# Fitting a minibinder to a CinA domain, substitution by substitution

The surface this binder covers is a patch of helices, bordered by strand and loop, on a bacterial CinA C-terminal domain-containing protein. It offers a mixture of aromatic rings, aliphatic side chains, and polar and charged groups.

The target sequence: MNENVYALAKKLGDLCLEKKITLAVAESCTGGMLSACLTEVPGSSKWFQGGVVAYSNFLKENLLNVSAAVLKNHGAVSEETAKAMVKGVLEKTRATVALSITGVAGPGGGSKEKPVGTVCFAIATEAGLLESHTQHFLSGREAIRHHSVVFAIMDLIRIIQLH

The starting design, a minibinder of 91 residues: QSDEDVIIDFMLLIAQVKNPEEFLEVAEKILEDLKSGDIRRELSPDDIFDLAQLIRFFFKRFSKNSDGDPEFEEEFEELEEEFYDIIFEKQ

Modelled complex:
């Protein structure tokens, strides 16, 4: 793992310990890379509950309780689906903070509406915060996945420091 | 070393920002580093675009807390144009 990504993951872990936060993640296009980065930090079991890789719609439905209606109406890559995924993992893990990632890493699978590099994120907290947003990366598959992981860690640090 | 490492280094600088004034300082430092010959040659236009989008995302979050100070917003818009100028030159 890149030493700067490790430094971000360690900073996130230190904030979680300081604020008595437990963290869970739901991943799709990143394939477990976020969970892997977080678990590289020694002692991460004290603040990281775990991750769910819901790579298929079936697993989004069955592991994370994403409704068939959300997937039908908005697609797997949408802020609506990211919000449903993050709520599902928060409930399943009983973490205090959760983040979800779903996107089109490419090289195929894009559309005019959701081109390759479209990645949706959501953060939810036990206290009731629910935010979502979309990034449009232009790089190739490997960079899209890595930038999504780094962005997720940065956004978690921001949210935890503000709330 | 690689373009990935350079982009991640810039992301780390942004992650340490605590207020809007620090954000502008970091964004300007990143821009200055991109203008250097060695770093400019190492980064693709797509990587710089991805970085600019991340900078804009965090800018919006900090400007929400700054009550939309017009001077802060104008300075950021000027910096953002310079990022796109670099992208255009590399194409």
């Amino acid at each position: 793992m890149n030493e700067n990504v490790y430094a971000l993951a360690k900073k996130l872990g230190d904030l979680c310990l300081e604020k008595k936060i437990t963290l869970a993640v739901a991943e799709s296009c990143t394939g477990g890379m976020l969970s892997a980065c977080l678990t590289e930090v020694p002692g991460s079991s004290k603040w990281f509950q775990g991750g769910v890789v819901a790579y298929s719609n079936f697993l989004k439905e069955n592991l994370l309780n994403v409704s068939a209606a959300v997937l039908k109406n908005h697609g797997a890559v949408s802020e609506e689906t990211a919000k449903a995924m993050v709520k599902g993992v928060l409930e399943k893990t009983r973490a205090t903070v959760a983040l979800s990632i779903t996107g089109v890493a490419g090289p195929g699978g894009g559309s005019k509406e959701k081109p390759v590099g479209t990645v949706c994120f959501a953060i939810a907290t036990e206290a009731g915060l629910l935010e979502s947003h979309t990034q449009h990366f232009l790089s190739g598959r490997e960079a899209i996945r890595h930038h999504s992981v780094v962005f997720a860690i940065m956004d978690l640090i921001r949210i935890i420091q503000l709330h | 070393q690689s373009d990935e490492d350079v982009i991640i280094d810039f992301m780390l600088l942004i992650a340490q920002v605590k207020n809007p004034e620090e954000f502008l300082e970091v964004a300007e430092k990143i821009l200055e580093d991109l203008k250097s010959g060695d770093i400019r040659r190492e980064l693709s236009p797509d990587d710089i675009f991805d970085l600019a989008q991340l900078i804009r995302f965090f800018f919006k979050r900090f400007s929400k807390n700054s009550d939309g100070d017009p001077e802060f917003e104008e300075e950021f818009e000027e910096l953002e144009e310079e990022f796109y100028d670099i992208i255009f030159e590399k194409q």

All structures and changes in binding described here are computed, with nothing measured at the bench. A script picks the substitutions, and each trial applies them to the running best. At first that is the starting design, which cannot be placed on the target with any confidence.

## 1. F49Q and Q53N

What F49Q and Q53N do to predicted binding is leave it about as it is. Both sit in the binder's third helix, where one swaps an aromatic ring for an amide and the other shortens an amide side chain. The binder's placement is uncertain before and after, so there are no contacts to interpret. The starting design stays.

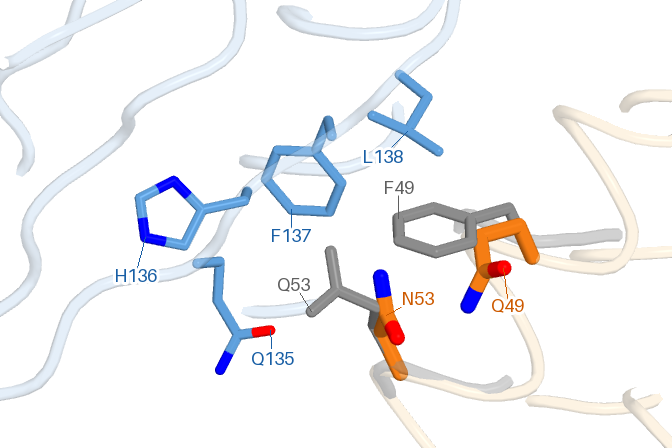
F49Q and Q53N, with old side chains in gray, new ones in orange, and target residues Gln135, His136, Phe137 and Leu138 in blue. These views use one predicted model apiece and draw its polar contacts as dashes; the discussion ignores those that don't recur across predictions.

## 2. F49R

With F49R included, the binder is expected to track the running best closely. The new arginine rests against Leu138 in a target loop, plausibly using the hydrocarbon part of its side chain. That contact brings no clear advantage, and the substitution is not kept.

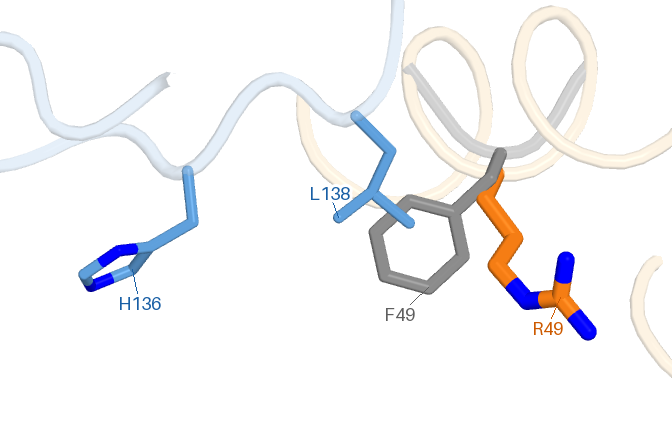
F49R beside target residues His136 and Leu138.

## 3. L12I

The predicted outcome of L12I is an essentially unchanged complex. This substitution in the binder's first helix moves a branch point while preserving size and hydrophobicity. Neither version has a dependable position on the target, and leucine remains.

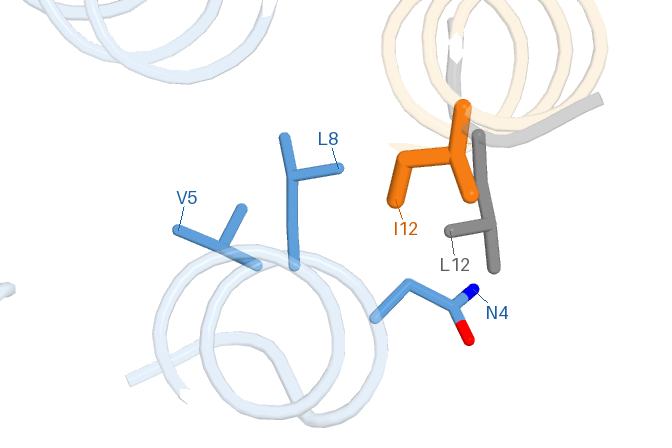
L12I with target residues Asn4, Val5 and Leu8.

## 4. F49Y

Carrying F49Y, the binder is predicted to bind like the running best. Tyrosine adds a hydroxyl to the ring and lies against the target's Leu138, as arginine did. Quite different side chains have now fared alike here, suggesting that binder position 49 is not what limits the starting design. Phenylalanine stays.

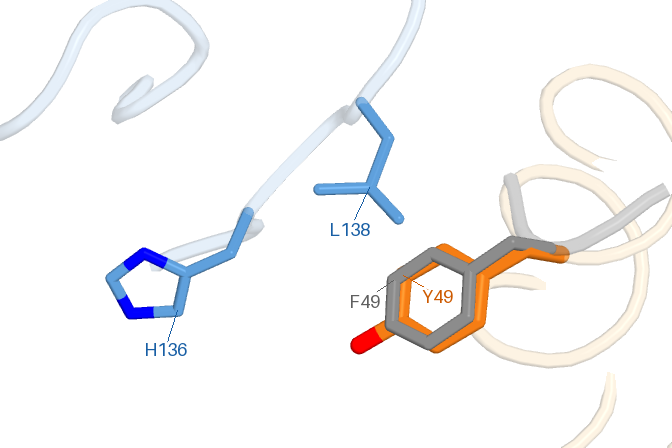
F49Y near target residues His136 and Leu138.

## 5. D9H and L54A

Together, D9H and L54A leave modelled binding much as it is. The binder's new His9, in the first helix, grazes the target's Asn4, while Ala54, in the third, meets the target's Phe151. The starting design offers no reliable contacts for comparison, and the two effects cannot be separated. Neither substitution is kept.

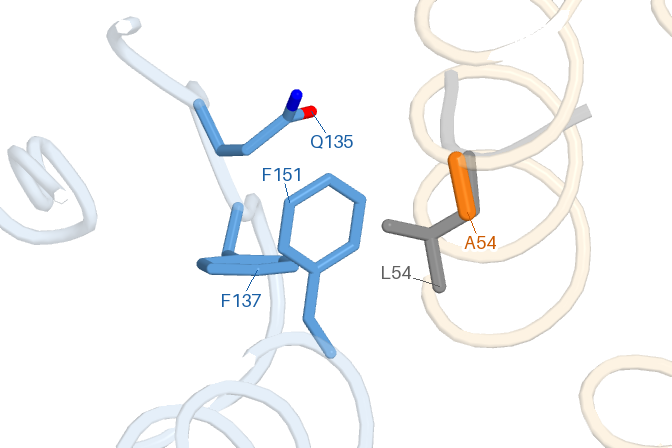
L54A among target residues Gln135, Phe137 and Phe151.

## 6. M11F

With M11F in place, predicted binding stays close to that of the running best. A flexible hydrophobic side chain in the binder's first helix becomes a rigid ring, but the docking remains unresolved. Methionine is retained.

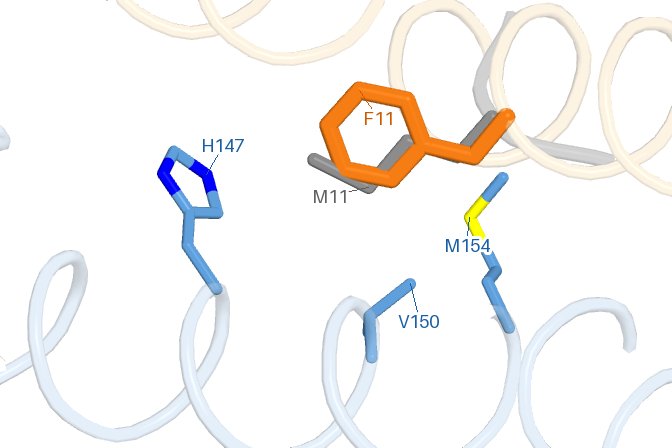
M11F with target residues His147, Val150 and Met154.

## 7. D46S

The computed outcome of D46S is a complex about as stable as before. Serine removes a negative charge from the binder's third helix without settling where the binder sits. The starting design continues as the running best.

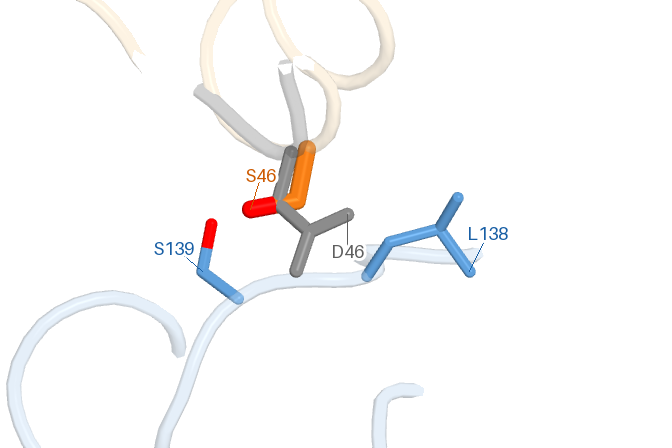
D46S beside target residues Leu138 and Ser139.

## 8. I8R and Q16Y

Carrying I8R and Q16Y, the binder is predicted to bind worse than the running best. Its first helix gains a long, positively charged side chain and a bulky ring. With no trustworthy arrangement for either design, contacts cannot explain the loss or assign it to one substitution. Both are dropped.

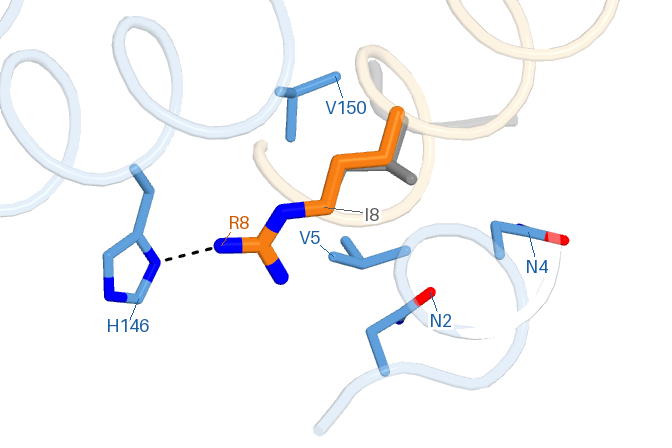
I8R with target residues Asn2, Asn4, Val5, His146 and Val150.

## 9. I8L and D46W

What I8L and D46W do to predicted binding is weaken it. Binder position 8 stays hydrophobic, while position 46 trades a small acid for a large aromatic group. The placement is again uncertain, leaving the cause open, and the pair is discarded.

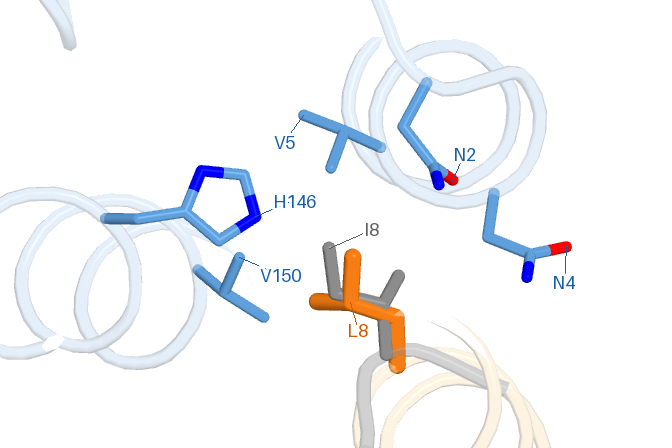
I8L with target residues Asn2, Asn4, Val5, His146 and Val150.

## 10. I8D

With I8D included, the binder is expected to outbind the running best by a wide margin. Where the isoleucine version had no settled position, this one docks in a defined way. The binder's Asp8 forms hydrogen bonds with the target's Asn2, in a loop, and His146, in a helix, and also nestles against the target's Val5.

The likely reason is that this spot rewards a short hydrogen-bond acceptor. A carboxylate can engage both an asparagine amide and a histidine ring in a way that isoleucine cannot. I8D is carried forward in the new running best.

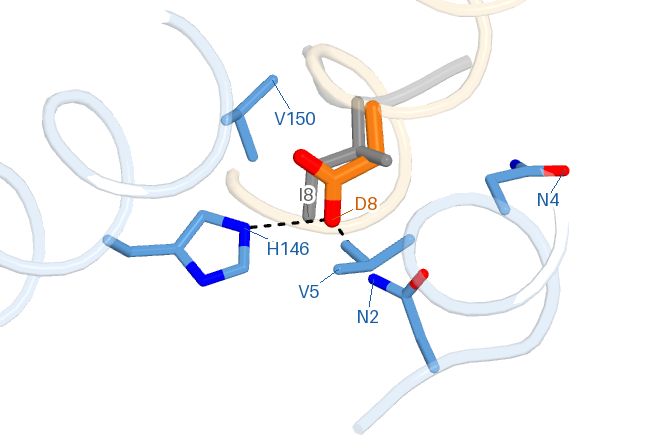
I8D with target residues Asn2, Asn4, Val5, His146 and Val150.

## 11. R61H

The predicted outcome of R61H is little change in the stability of the complex. Arg61, in the binder's third helix, lies against the target's Arg158, putting like charges close together. Histidine keeps the contact without that pairing. Elsewhere, the binder's Phe57 gains contact with Arg158, while its Phe58 loses contact with the target's Asp155. Relieving the apparent repulsion seems insufficient here, and arginine stays.

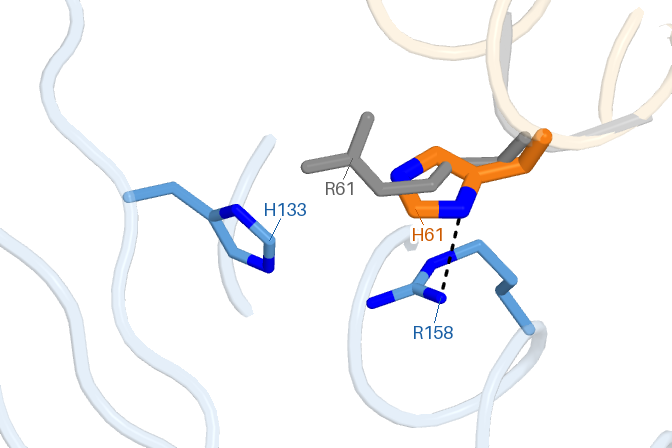
R61H near target residues His133 and Arg158.

## 12. E4Y and D8I

Carrying E4Y and D8I, the binder is predicted to bind far worse than the running best. Beforehand, its Glu4 touches the target's His146 and sits near the target's similarly charged Glu142, while its Asp8 hydrogen-bonds to Asn2 and His146. Afterward, the binder can no longer be placed reliably. Undoing I8D is the probable cause, given trial 10, though the tyrosine may contribute. Neither change is kept.

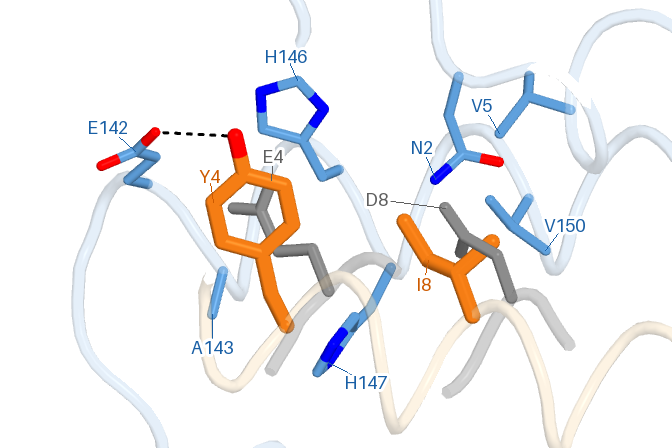
E4Y and D8I with target residues including Asn2, Val5, Glu142 and His146.

## 13. D46N and D47K

D46N and D47K leave computed binding roughly where it is. In the binder's third helix, Asn46 touches the target's Leu138 just as aspartate did. The binder's Asp47 had a hydrogen bond to the target's Ser139, whereas lysine only brushes Ser139 and Ala143. That bond and these two negative charges therefore look dispensable, at least when changed together. The running best is unchanged.

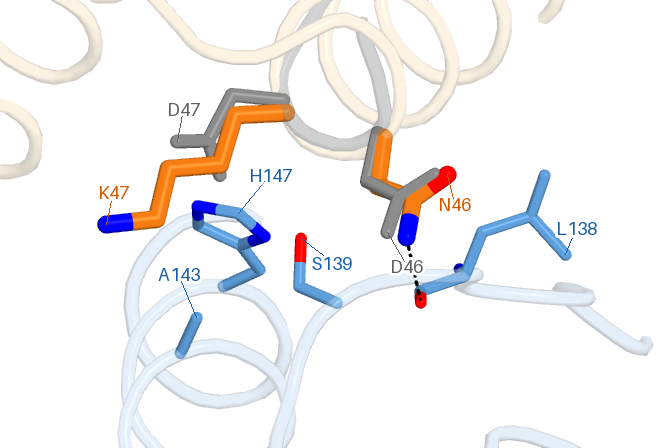
D46N and D47K with target residues Leu138, Ser139, Ala143 and His147.

## 14. A15L

With A15L included, the binder is expected to fall far short of the running best. Ala15, in its first helix, lightly touches the target's Leu8, Lys11 and Met154. With leucine, the defined docking disappears. Those light contacts might suggest a cavity to fill, but the result implies too little room for a large, branched side chain. The substitution is rejected.

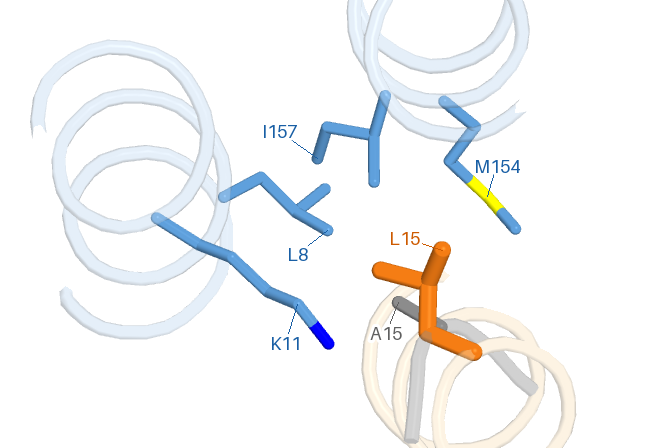
A15L among target residues Leu8, Lys11, Met154 and Ile157.

## 15. A15S and R61Q

The predicted outcome of A15S and R61Q is a more stable complex. The binder's Ser15 sits more snugly against the target's Met154 than alanine did and makes a backbone hydrogen bond to the target's Lys11. The binder's Gln61 stays against the target's Arg158, replacing a like-charge pairing with a hydrogen bond. Nearby contacts shift too: the target's Asn4 gains a backbone hydrogen bond from the binder's Asp5 and loses its bond to the binder's Asp9, and the binder's Phe57 leaves the target's Asp155.

Serine plausibly fits where leucine was too large, and glutamine's neutral amide suits an arginine partner. Neither is tested alone, so the credit belongs to the pair. Both join I8D in the running best.

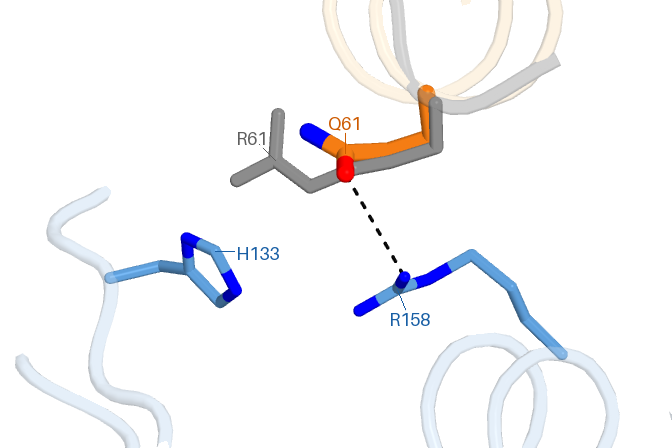
R61Q near target residues His133 and Arg158.

## 16. I7Y

Carrying I7Y, the binder is predicted to bind better than the running best. Both the old and new side chains in its first helix lean on the target's His147, and a flat ring may cover that histidine better than a branched chain does. The binder's Asp8 also gains close contact with the target's Asn2, and its Leu54 with the target's Gln135, while its Gln53 loses packing against the target's His136. The benefit may thus partly reflect a broader adjustment. I7Y is carried forward.

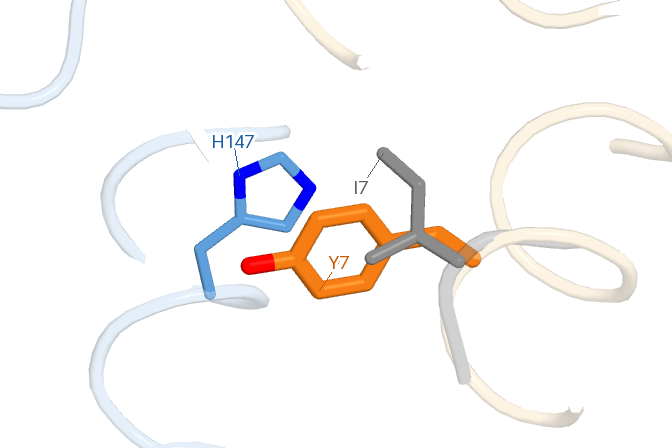
I7Y beside target residue His147.

## 17. D8L

What D8L does to predicted binding is weaken it. Leucine preserves contact with the target's Asn2, Asn4, Val5 and His146 and even reaches Val150, but gives up the hydrogen bonds to Asn2 and His146. The binder's Asp5 also loses its backbone bond to Asn4, and its Asn65 parts from the target's Leu162. The binder still docks, yet extra hydrophobic contact apparently cannot repay the lost polar interactions. Aspartate stays.

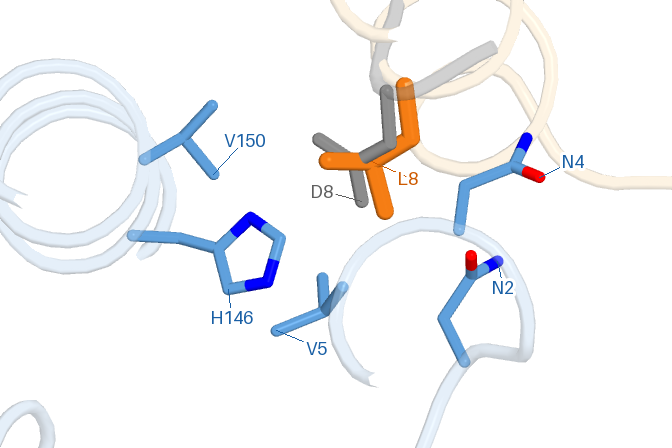
D8L with target residues Asn2, Asn4, Val5, His146 and Val150.

## 18. D50V and F57H

With D50V and F57H included, the binder is expected to underperform the running best by a wide margin. Asp50, in its third helix, hydrogen-bonds to the target's Ser139, His147 and Leu138 backbone. Valine touches the target's Phe137 and Leu138 but makes none of those bonds. At binder position 57, histidine keeps phenylalanine's contacts with the target's His133 and Phe151. Farther off, the binder's Asp8 loses packing against the target's Asn2.

The broken hydrogen-bond network is the likelier explanation, although a cost from the more polar ring cannot be excluded. Both substitutions are dropped.

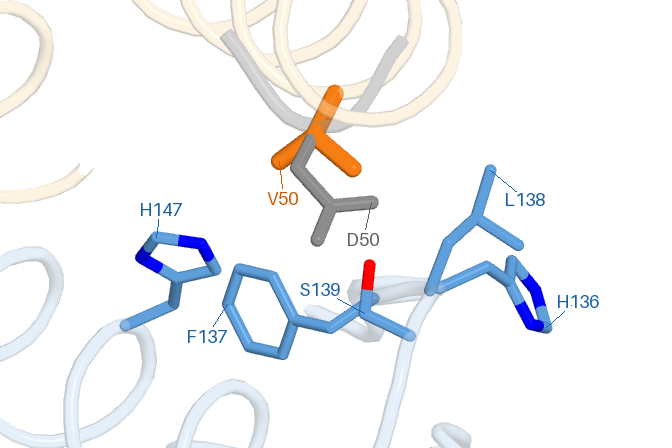
D50V with target residues His136, Phe137, Leu138, Ser139 and His147.

## What this target wants from a binder

The best design overall comes from trial 16 and carries I7Y, I8D, A15S and R61Q. It is predicted to bind far better than the starting design, through a confidently modelled interface built from its first and third helices.

Its sequence: QSDEDVYDDFMLLISQVKNPEEFLEVAEKILEDLKSGDIRRELSPDDIFDLAQLIRFFFKQFSKNSDGDPEFEEEFEELEEEFYDIIFEKQ

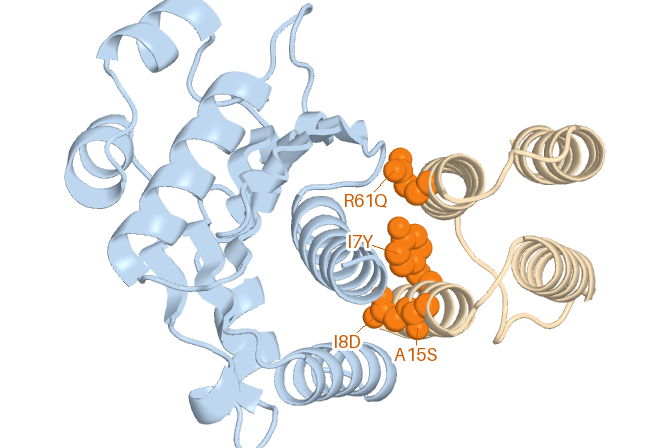
The final complex, with the target in pale blue, the binder in pale orange, and side chains that differ from the start as orange spheres.

Above all, the predictions favor a short hydrogen-bond acceptor at binder position 8, where aspartate engages the target's Asn2 and His146. The binder's Asp50 appears to be another polar anchor, facing Ser139, His147 and the Leu138 backbone on the target, though the evidence comes from a paired change. An aromatic ring is favored at binder position 7, against His147. A small residue at position 15 and a neutral amide at position 61, opposite the target's Arg158, are favored as a pair.

Hydrophobic contacts fill out the modelled interface. The binder's Met11 and Ile14 meet the target's Met154, its Leu12 meets the target's Ala7 and Leu8, and its Leu54, Phe57 and Phe58 gather around the target's Phe151. The trials do not establish how much each contributes.

The predictions argue against bulk at binder position 15 and against trading the aspartate at position 8, and probably the one at 50, for a hydrophobic side chain. They favor keeping those hydrogen bonds even where a greasier residue would touch more of the target.